Tryptophan was the most distinctive residue of the binding site: two lay side by side in a helix, and a third sat on a strand. The target was the water stress and hypersensitive response domain-containing protein from Archaeoglobus fulgidus, and the binder was a helical miniprotein of 94 residues. All structures and binding outcomes described here came from computation, not experiment.

Target sequence: MESVKAMWGVVTDSQTEIVALAKVRNEDVVPIVVSGYHYTIEMNGVKVADGYENSPVTVKPKSKTTLKFSLRLNNSFIREWWVTHIANGEKTKIRVAIKPTIEVGGRDVEVPVFLRESEFTTKLLS

Starting binder sequence: NKVSEKSYNKIKKAAKKVVKIFLKAMKESSKKTEDELYELLEEFIELLLEEFKDDKEIQKDLKEFKKSVKNRESILLLFAQFVKFVIFFFVLYN

Folding the sequences together gives this model.
């Protein structure tokens, strides 16, 4: 995965969408098929997102492609997380895990979960 | 970095008021609390609209948020939008 860019998507009464665009390179001589992905997002231990998307994409041999990940956060859990953020001195530890479903050369391949951890703070009440 | 100290402090003060009213609303929800929330959100949004007046993408997003406030959309939707712009402005932009 060569780069990741995130942007906001649609906000509804119950959900907030984050769209992650990831550039990936297939260095193999056979096609890689990404048929879908499971994802979770945790913020201060609150699971704000847990979902699955069936979004097939083929990455041709020796080529690169932009994968689109639509991550849907539950607005009620975003509110629950915000309470923890305020209570924790306005600090949040965020953990993103994405597990794609992948076929290489027509065979299912077990791949590690893509995991990213980060921290951020705000100073709104001080 | 592009935001003046004066403008940053105005936006922070407006955001602080919105955070406090949301915390109050979680304890008790009333028409008075909701009306105050709408007023404070509009104030926050207007300050961001002025600061980002030259950014077409951000203007579009802020105008949608403003429309949601005017339409009195659900408190949960308004909270998600508010948090979105708090993260944008205070965490990512500055």
């Amino acid at each position: 995965m060569e780069s990741v860019k995130a942007m906001w998507g649609v906000v509804t009464d119950s959900q907030t969408e984050i769209v992650a665009l990831a550039k990936v390179r297939n260095e193999d001589v056979v096609p890689i098929v990404v048929s879908g992905y499971h994802y979770t997002i945790e913020m201060n231990g609150v699971k704000v997102a847990d979902g699955y998307e069936n979004s097939p994409v083929t990455v041709k041999p020796k080529s690169k492609t932009t994968l689109k990940f639509s991550l849907r956060l539950n607005n009620s859990f975003i509110r629950e997380w915000w309470v923890t953020h305020i209570a924790n001195g306005e600090k949040t530890k965020i953990r993103v895990a994405i597990k794609p479903t992948i076929e290489v050369g027509g065979r299912d391949v077990e791949v590690p979960v893509f995991l990213r951890e980060s921290e951020f703070t705000t100073k709104l009440l001080s | 970095n592009k935001v003046s100290e004066k403008s940053y402090n105005k936006i922070k003060k407006a955001a602080k008021k919105v955070v406090k009213i949301f915390l109050k609303a979680m304890k008790e929800s009333s028409k008075k609390t909701e009306d105050e929330l709408y007023e404070l959100l509009e104030e926050f949004i207007e300050l961001l609209l002025e600061e980002f007046k030259d950014d077409k993408e951000i203007q579009k997003d802020l105008k949608e948020f403003k429309k949601s406030v005017k339409n009195r959309e659900s408190i949960l939707l308004l909270f998600a939008q508010f948090v979105k712009f708090v993260i944008f402005f205070f965490v990512l932009y500055n």

In the starting model, binder helix 4 ran across the site, from target V11, T12 and D13, past W8, W81 and W82, to F120 and L124. Helix 1 lay against target R79, W82 and the tail around L125. Each variant was built on the best design so far, called the reference, and compared with it.

## Variant 1: positions 73 and 80

The predicted effect of E73->Q/A80->L on binding was a large reduction. Binder E73, in the loop before helix 4, had lain near the like charge of target D13, and A80 in that helix had rested against target N75. The variant gave no reliable complex, so its contacts could not be read. Removing a repulsion should be harmless, which suggested that leucine crowded a tight spot, although neither substitution was tested alone.

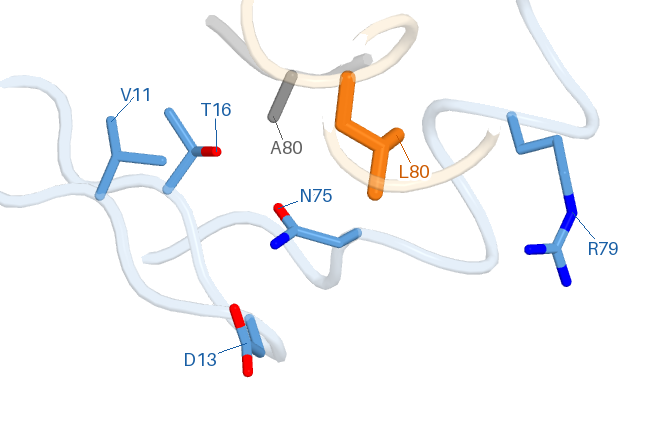
A80->L near target D13, T16, N75 and R79, with the old side chain in gray, the new one in orange and target residues in blue. Only one of the repeated predictions is pictured each time, with dashes for its possible hydrogen bonds; the text follows the consensus of the predictions, so the two can differ.

## Variant 2: along helix 4

Given L77->S/F79->M/K84->A/F90->W, the binder was expected to bind far worse. The original residues had met, in order, target T12 and D13; I78, R79 and W82; W8; and L124. No dependable pose emerged. Serine and alanine probably gave up useful nonpolar surface, but the loss could not be apportioned among the substitutions.

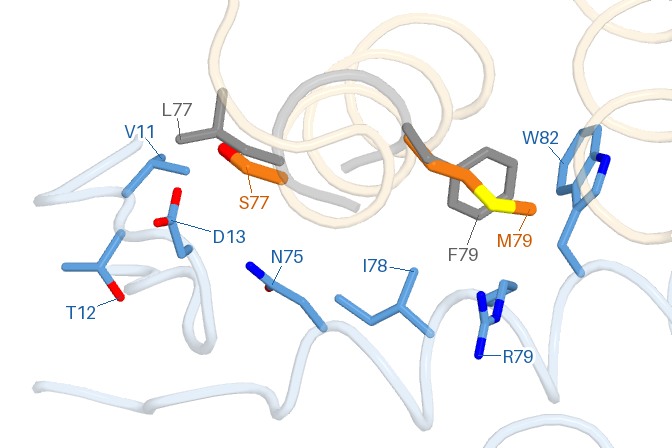
L77->S and F79->M beside target T12, D13, I78, R79 and W82.

## Variant 3: positions 19 and 84

Incorporating V19->Y/K84->M raised the predicted affinity, and this variant became the reference. In helix 1, valine had touched target W82 and L125; tyrosine kept these and also reached I86 and L124. In helix 4, methionine retained the lysine's contact with target W8 and added T16. A broad ring and an uncharged, flexible chain plausibly suited these largely nonpolar surfaces, though their shares of the gain were unknown.

Elsewhere, binder K16 gained a hydrogen bond to the backbone of target L125, binder E57 formed a salt bridge with target K5, and binder D61 met target W8. Binder K20 and F79 lost contact with target L125 and I78, respectively.

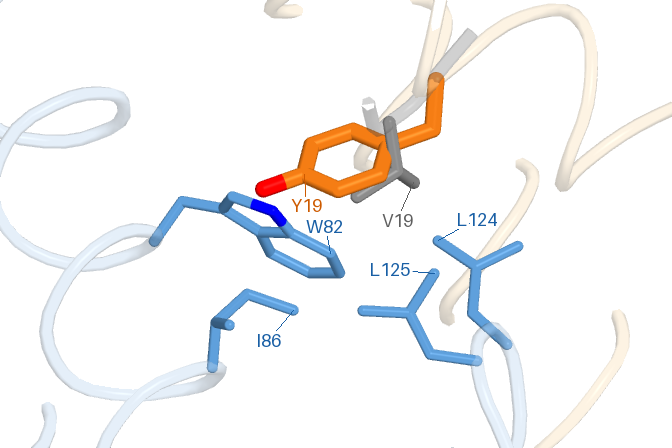
V19->Y among target W82, I86, L124 and L125.

## Variant 4: positions 8 and 77

Y8->H/L77->N was a predicted setback. Neither residue at position 8 in helix 1 made a persistent target contact. Binder L77 had covered target V11, T12 and D13, whereas asparagine hydrogen-bonded to the T12 backbone and kept V11 but lost D13. The bond from binder K16 to target L125 also disappeared. The new hydrogen bond may have been poor compensation for the leucine's nonpolar surface.

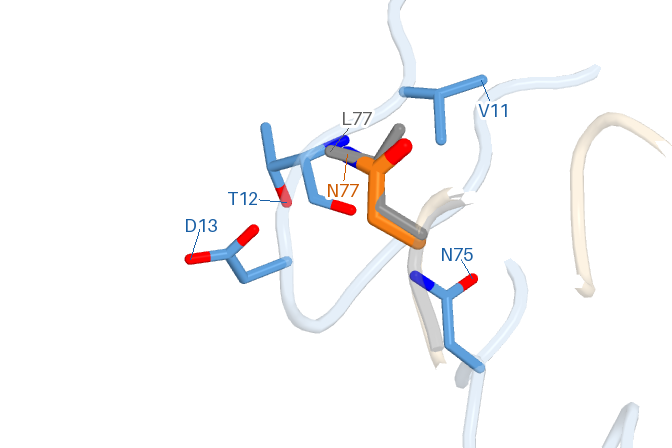
L77->N beside target V11, T12 and D13.

## Variant 5: helices 1 and 4

With A15->D/Y19->E/L76->F/Q81->L, modelled binding fell far below the reference. Binder A15 had grazed target L124, L76 had lain on target N75 and R79, and Q81 on target V11. The complex could no longer be placed reliably. A likely cause was the pair of carboxylates at 15 and 19, facing the nonpolar patch that the tyrosine had covered.

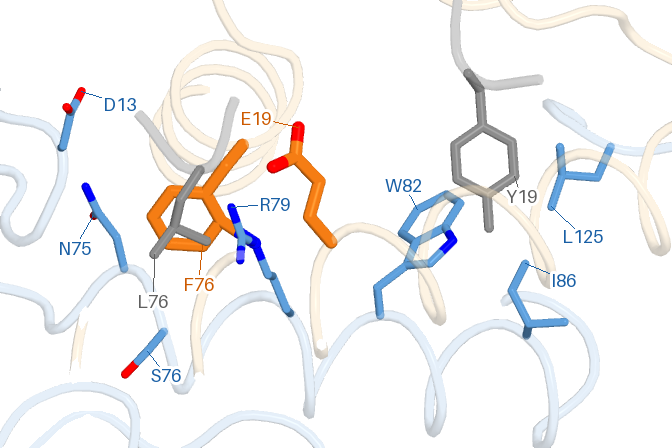
L76->F and Y19->E with target N75, R79, W82, I86 and L125.

## Variant 6: positions 8 and 91

The computed effect of Y8->E/V91->F was a steep decline in binding, with no credible pose. Binder Y8 had no lasting target contact, while V91, near the end of helix 4, had sat against target F120. Phenylalanine may have been too large there, or glutamate may have disturbed the binder's own structure.

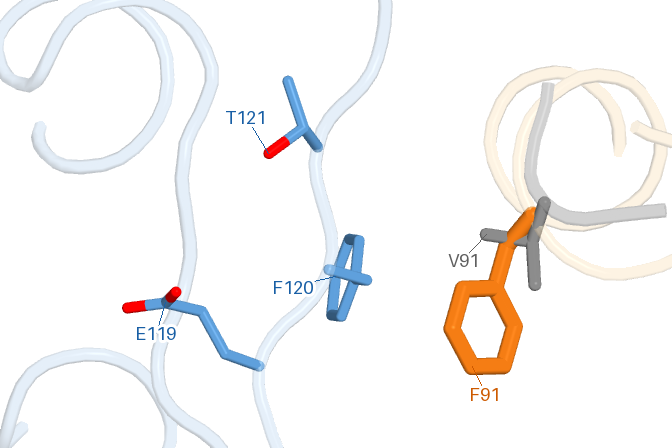
V91->F beside target E119, F120 and T121.

## Variant 7: helices 1 and 3

A binder carrying A15->I/Y19->M/M26->K/E57->Y was predicted to bind much more weakly. Its position on the target was unresolved. The substitutions added bulk beside target L124, removed the ring at 19, put a positive charge where binder M26 had touched target R79, and removed the acid paired with target K5. Any of these could have contributed.

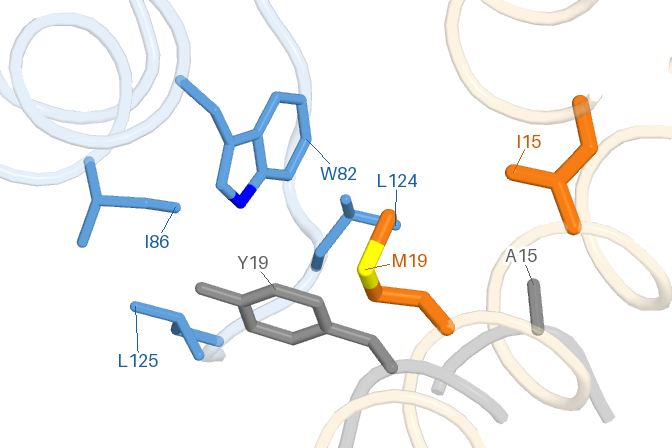
Y19->M and A15->I near target W82, I86, L124 and L125.

## Variant 8: helix 1 and position 74

Introducing K12->Y/A15->W/M26->K/S74->Y sharply lowered the expected affinity and left no trustworthy complex. Binder K12 in helix 1 had hydrogen-bonded to the backbone of target K123 and S126, and the loop residue S74 to target D13. Bulky tyrosines were unlikely to reproduce these bonds. The variant also repeated the enlargement at 15 and the lysine facing target R79.

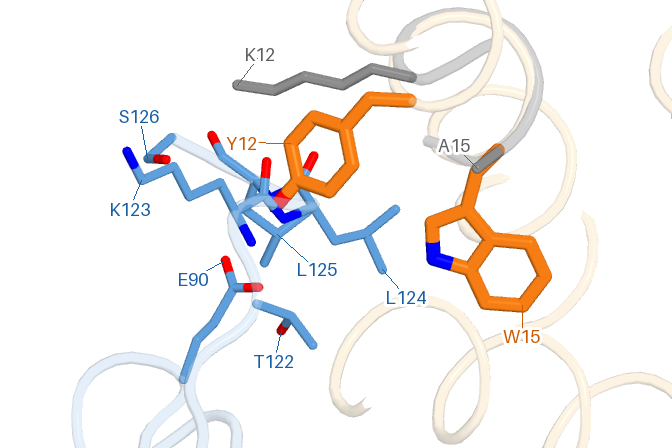
K12->Y and A15->W, laid onto the earlier design's pose, beside target K123, L124, L125 and S126.

## Variant 9: positions 74 and 86

S74->D/V86->L was a major setback in the prediction. The serine had hydrogen-bonded to target D13, and binder V86 in helix 4 had rested on target T122. No convincing pose remained. Aspartate would be expected to repel D13, and the longer leucine may have fitted poorly against the target strand.

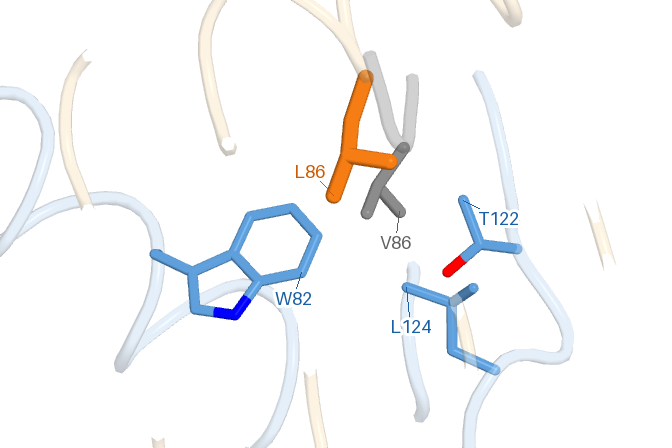
V86->L near target W82, T122 and L124.

## Variant 10: positions 15, 23, 77 and 81

With A15->G/L23->K/L77->K/Q81->Y, predicted binding rose, and all four substitutions were carried forward. Glycine only brushed target L124, as alanine had, and position 23 in helix 1 stayed clear of the target. Binder K77 preserved the leucine's contacts with target V11, T12 and D13 and added a hydrogen bond to the V11 backbone. Binder Y81 took over the contact with V11, while binder K16 lost its bond to target L125.

Unlike serine or asparagine, lysine offered a long aliphatic chain, ending in a charge complementary to D13. This was a plausible source of the gain, as was the broader ring at 81, but neither was isolated.

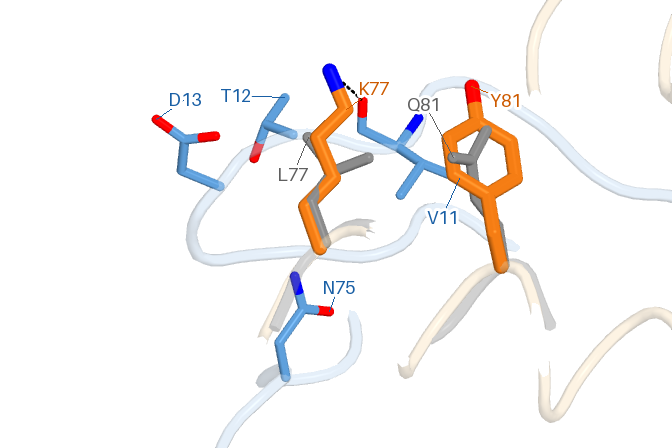
L77->K and Q81->Y beside target V11, T12 and D13.

## Variant 11: positions 8, 80, 87 and 88

The effect of Y8->F/A80->L/I87->M/F88->W was a large drop in predicted binding. Binder position 8 lost its faint contact with target K123. In helix 4, L80 reached target I78 as well as N75, M87 kept the isoleucine's contacts with target W81 and F120, and W88 lost the phenylalanine's contact with target W8.

Binder F82 gained target L124, but binder M26, L76 and K77 parted from target R79, S76 and D13, respectively. These losses were consistent with leucine at 80 wedging one end of the interface open, though the other substitutions may have shared responsibility.

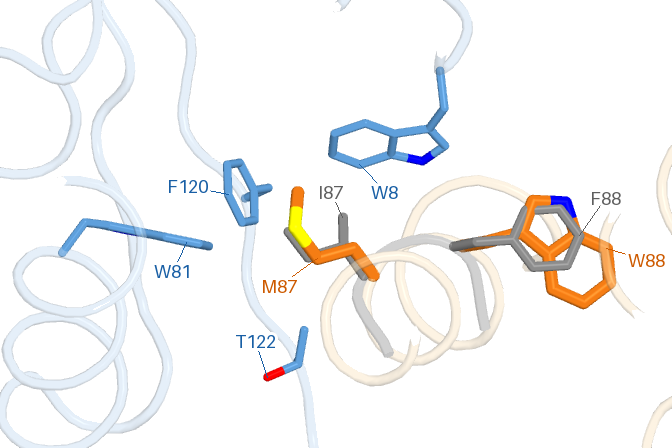
I87->M and F88->W near target W8, W81 and F120.

## Variant 12: positions 73 and 79

Given E73->S/F79->L, the binder was predicted to bind better, and it became the new reference. Neither residue at 73 held a target contact, and leucine at 79 kept target R79 but gave up W82. The contacts therefore did not explain the gain. Removing an acid from the neighbourhood of target D13 may have helped, although the same charge was removed in variant 1, which fared poorly with A80->L present.

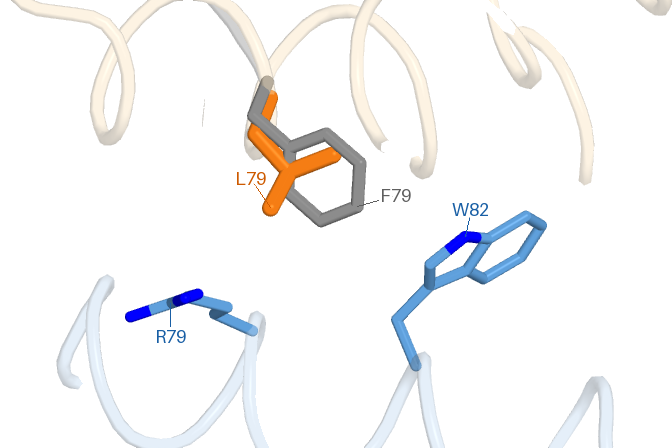
F79->L beside target R79 and W82.

## Variant 13: positions 29 and 59

Incorporating S29->D/Q59->M left the computed affinity about the same, and the reference was kept. These binder positions, in a loop and in helix 3, had no sustained contact with the target before or after.

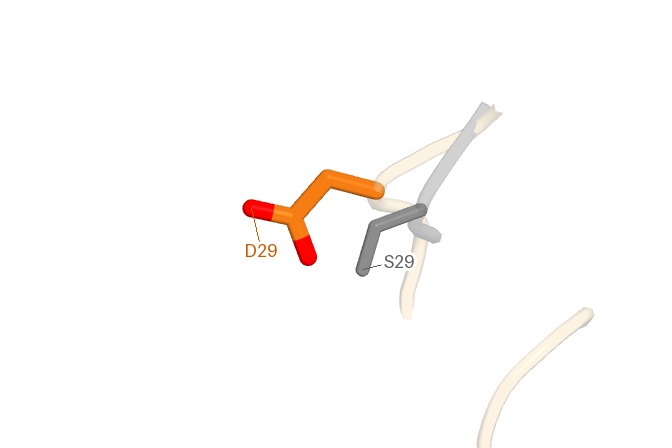
S29->D, with no target residue close enough to be drawn.

## Variant 14: positions 12 and 86

K12->Y/V86->Q was predicted to be a severe setback, and no reliable complex was obtained. Tyrosine again removed the amine that had bonded to the backbone of target K123 and S126, while glutamine put a longer, polar chain against target T122. Each position had now been changed in two much poorer variants, though never on its own.

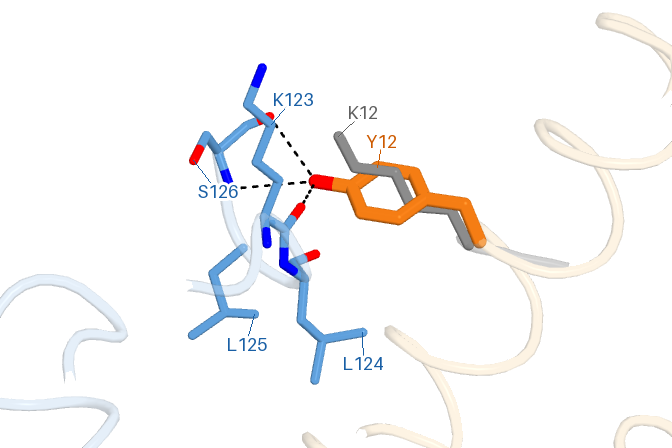
K12->Y beside target K123, L124, L125 and S126.

## Variant 15: positions 5 and 42

With E5->K/E42->F, modelled binding stayed roughly level, and neither substitution was adopted. Binder position 5 in helix 1 and position 42 in helix 2 remained out of contact with the target, which probably explained why even a charge reversal mattered so little.

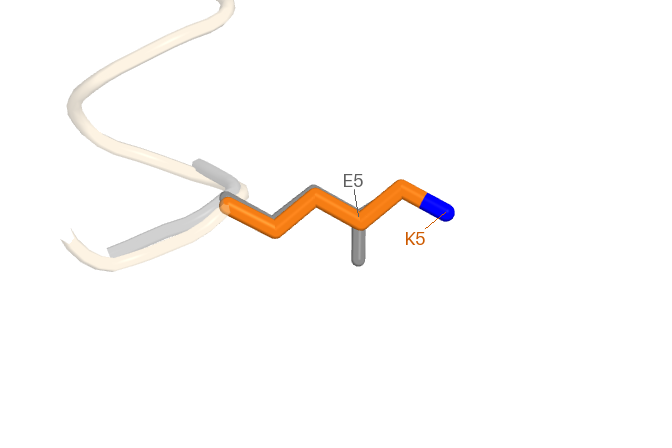
E5->K, with no target residue near enough to be shown.

## Variant 16: positions 8, 74, 80 and 85

The predicted effect of Y8->P/S74->T/A80->I/F85->W was a heavy loss of binding, without a dependable pose. Binder Y8 had skimmed target K123, S74 had bonded to target D13, A80 had lightly touched target T16, N75 and I78, and F85 in helix 4 had lain on target W8. Proline could have disrupted helix 1, and the other substitutions all added bulk at the interface, isoleucine doing so where leucine had already accompanied large losses.

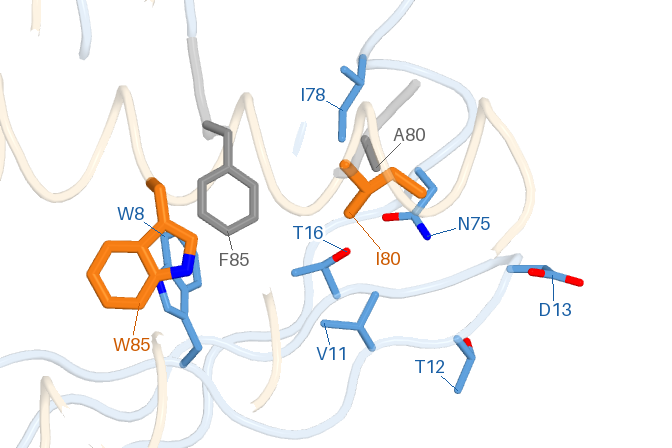
A80->I and F85->W near target W8, T16, N75 and I78.

## Variant 17: positions 21 and 39

With I21->A/E39->K, the binder was expected to bind much as before, so the reference stood. Neither the old nor the new residues at these positions, in helices 1 and 2, engaged the target.

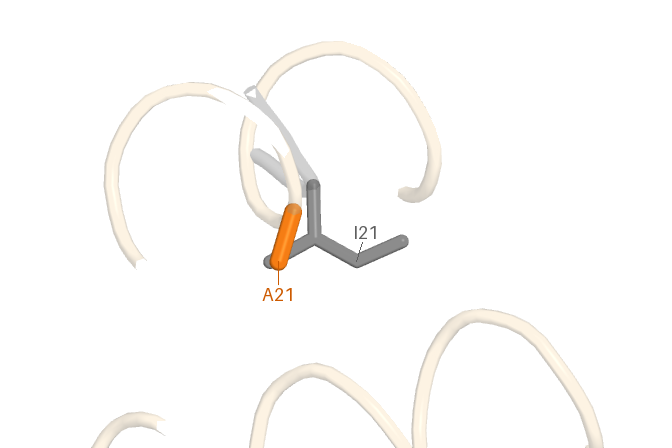
I21->A, with no target residue within drawing range.

## What the predictions favored

The best design was variant 12, which combined A15->G/V19->Y/L23->K/E73->S/L77->K/F79->L/Q81->Y/K84->M. Its interface was modelled with confidence, and it was predicted to bind far better than the starting design.

Final binder sequence: NKVSEKSYNKIKKAGKKVYKIFKKAMKESSKKTEDELYELLEEFIELLLEEFKDDKEIQKDLKEFKKSVKNRSSILKLLAYFVMFVIFFFVLYN

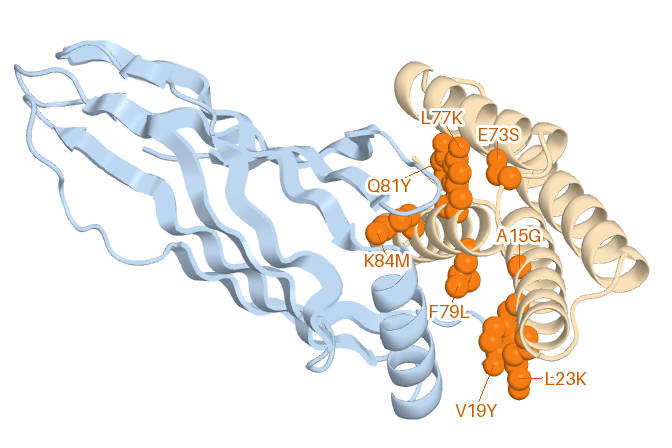
The whole final complex, with the target in pale blue, the binder in pale orange and the side chains that differ from the start as orange spheres.

Because substitutions were always made in groups, the preferences at single positions were inferences. The predictions favored a largely nonpolar helix 4, with binder M84 and F85 on target W8, V83 on target W81 and W82, I87 and V91 at target F120, and V86 and F90 against target T122 and the tail beyond it. Binder L76, L79 and M26 gathered around target R79. From helix 1, a tyrosine at 19 covered target I86, L124 and L125, and a lysine at 12 bonded to the tail's backbone. At the target loop from V11 to D13, the preferred binder residues were serine at 74, the long, positive lysine at 77 and tyrosine at 81.

The predictions argued against enlarging binder positions 15, 74, 80, 86 or 91, placing a short polar residue at 77, or replacing Y8, K12 or Y19. Acids facing target D13 or the leucines of the tail, and lysine at binder position 26 opposite target R79, appeared only to be liabilities, while paired changes wholly away from the interface made little predicted difference.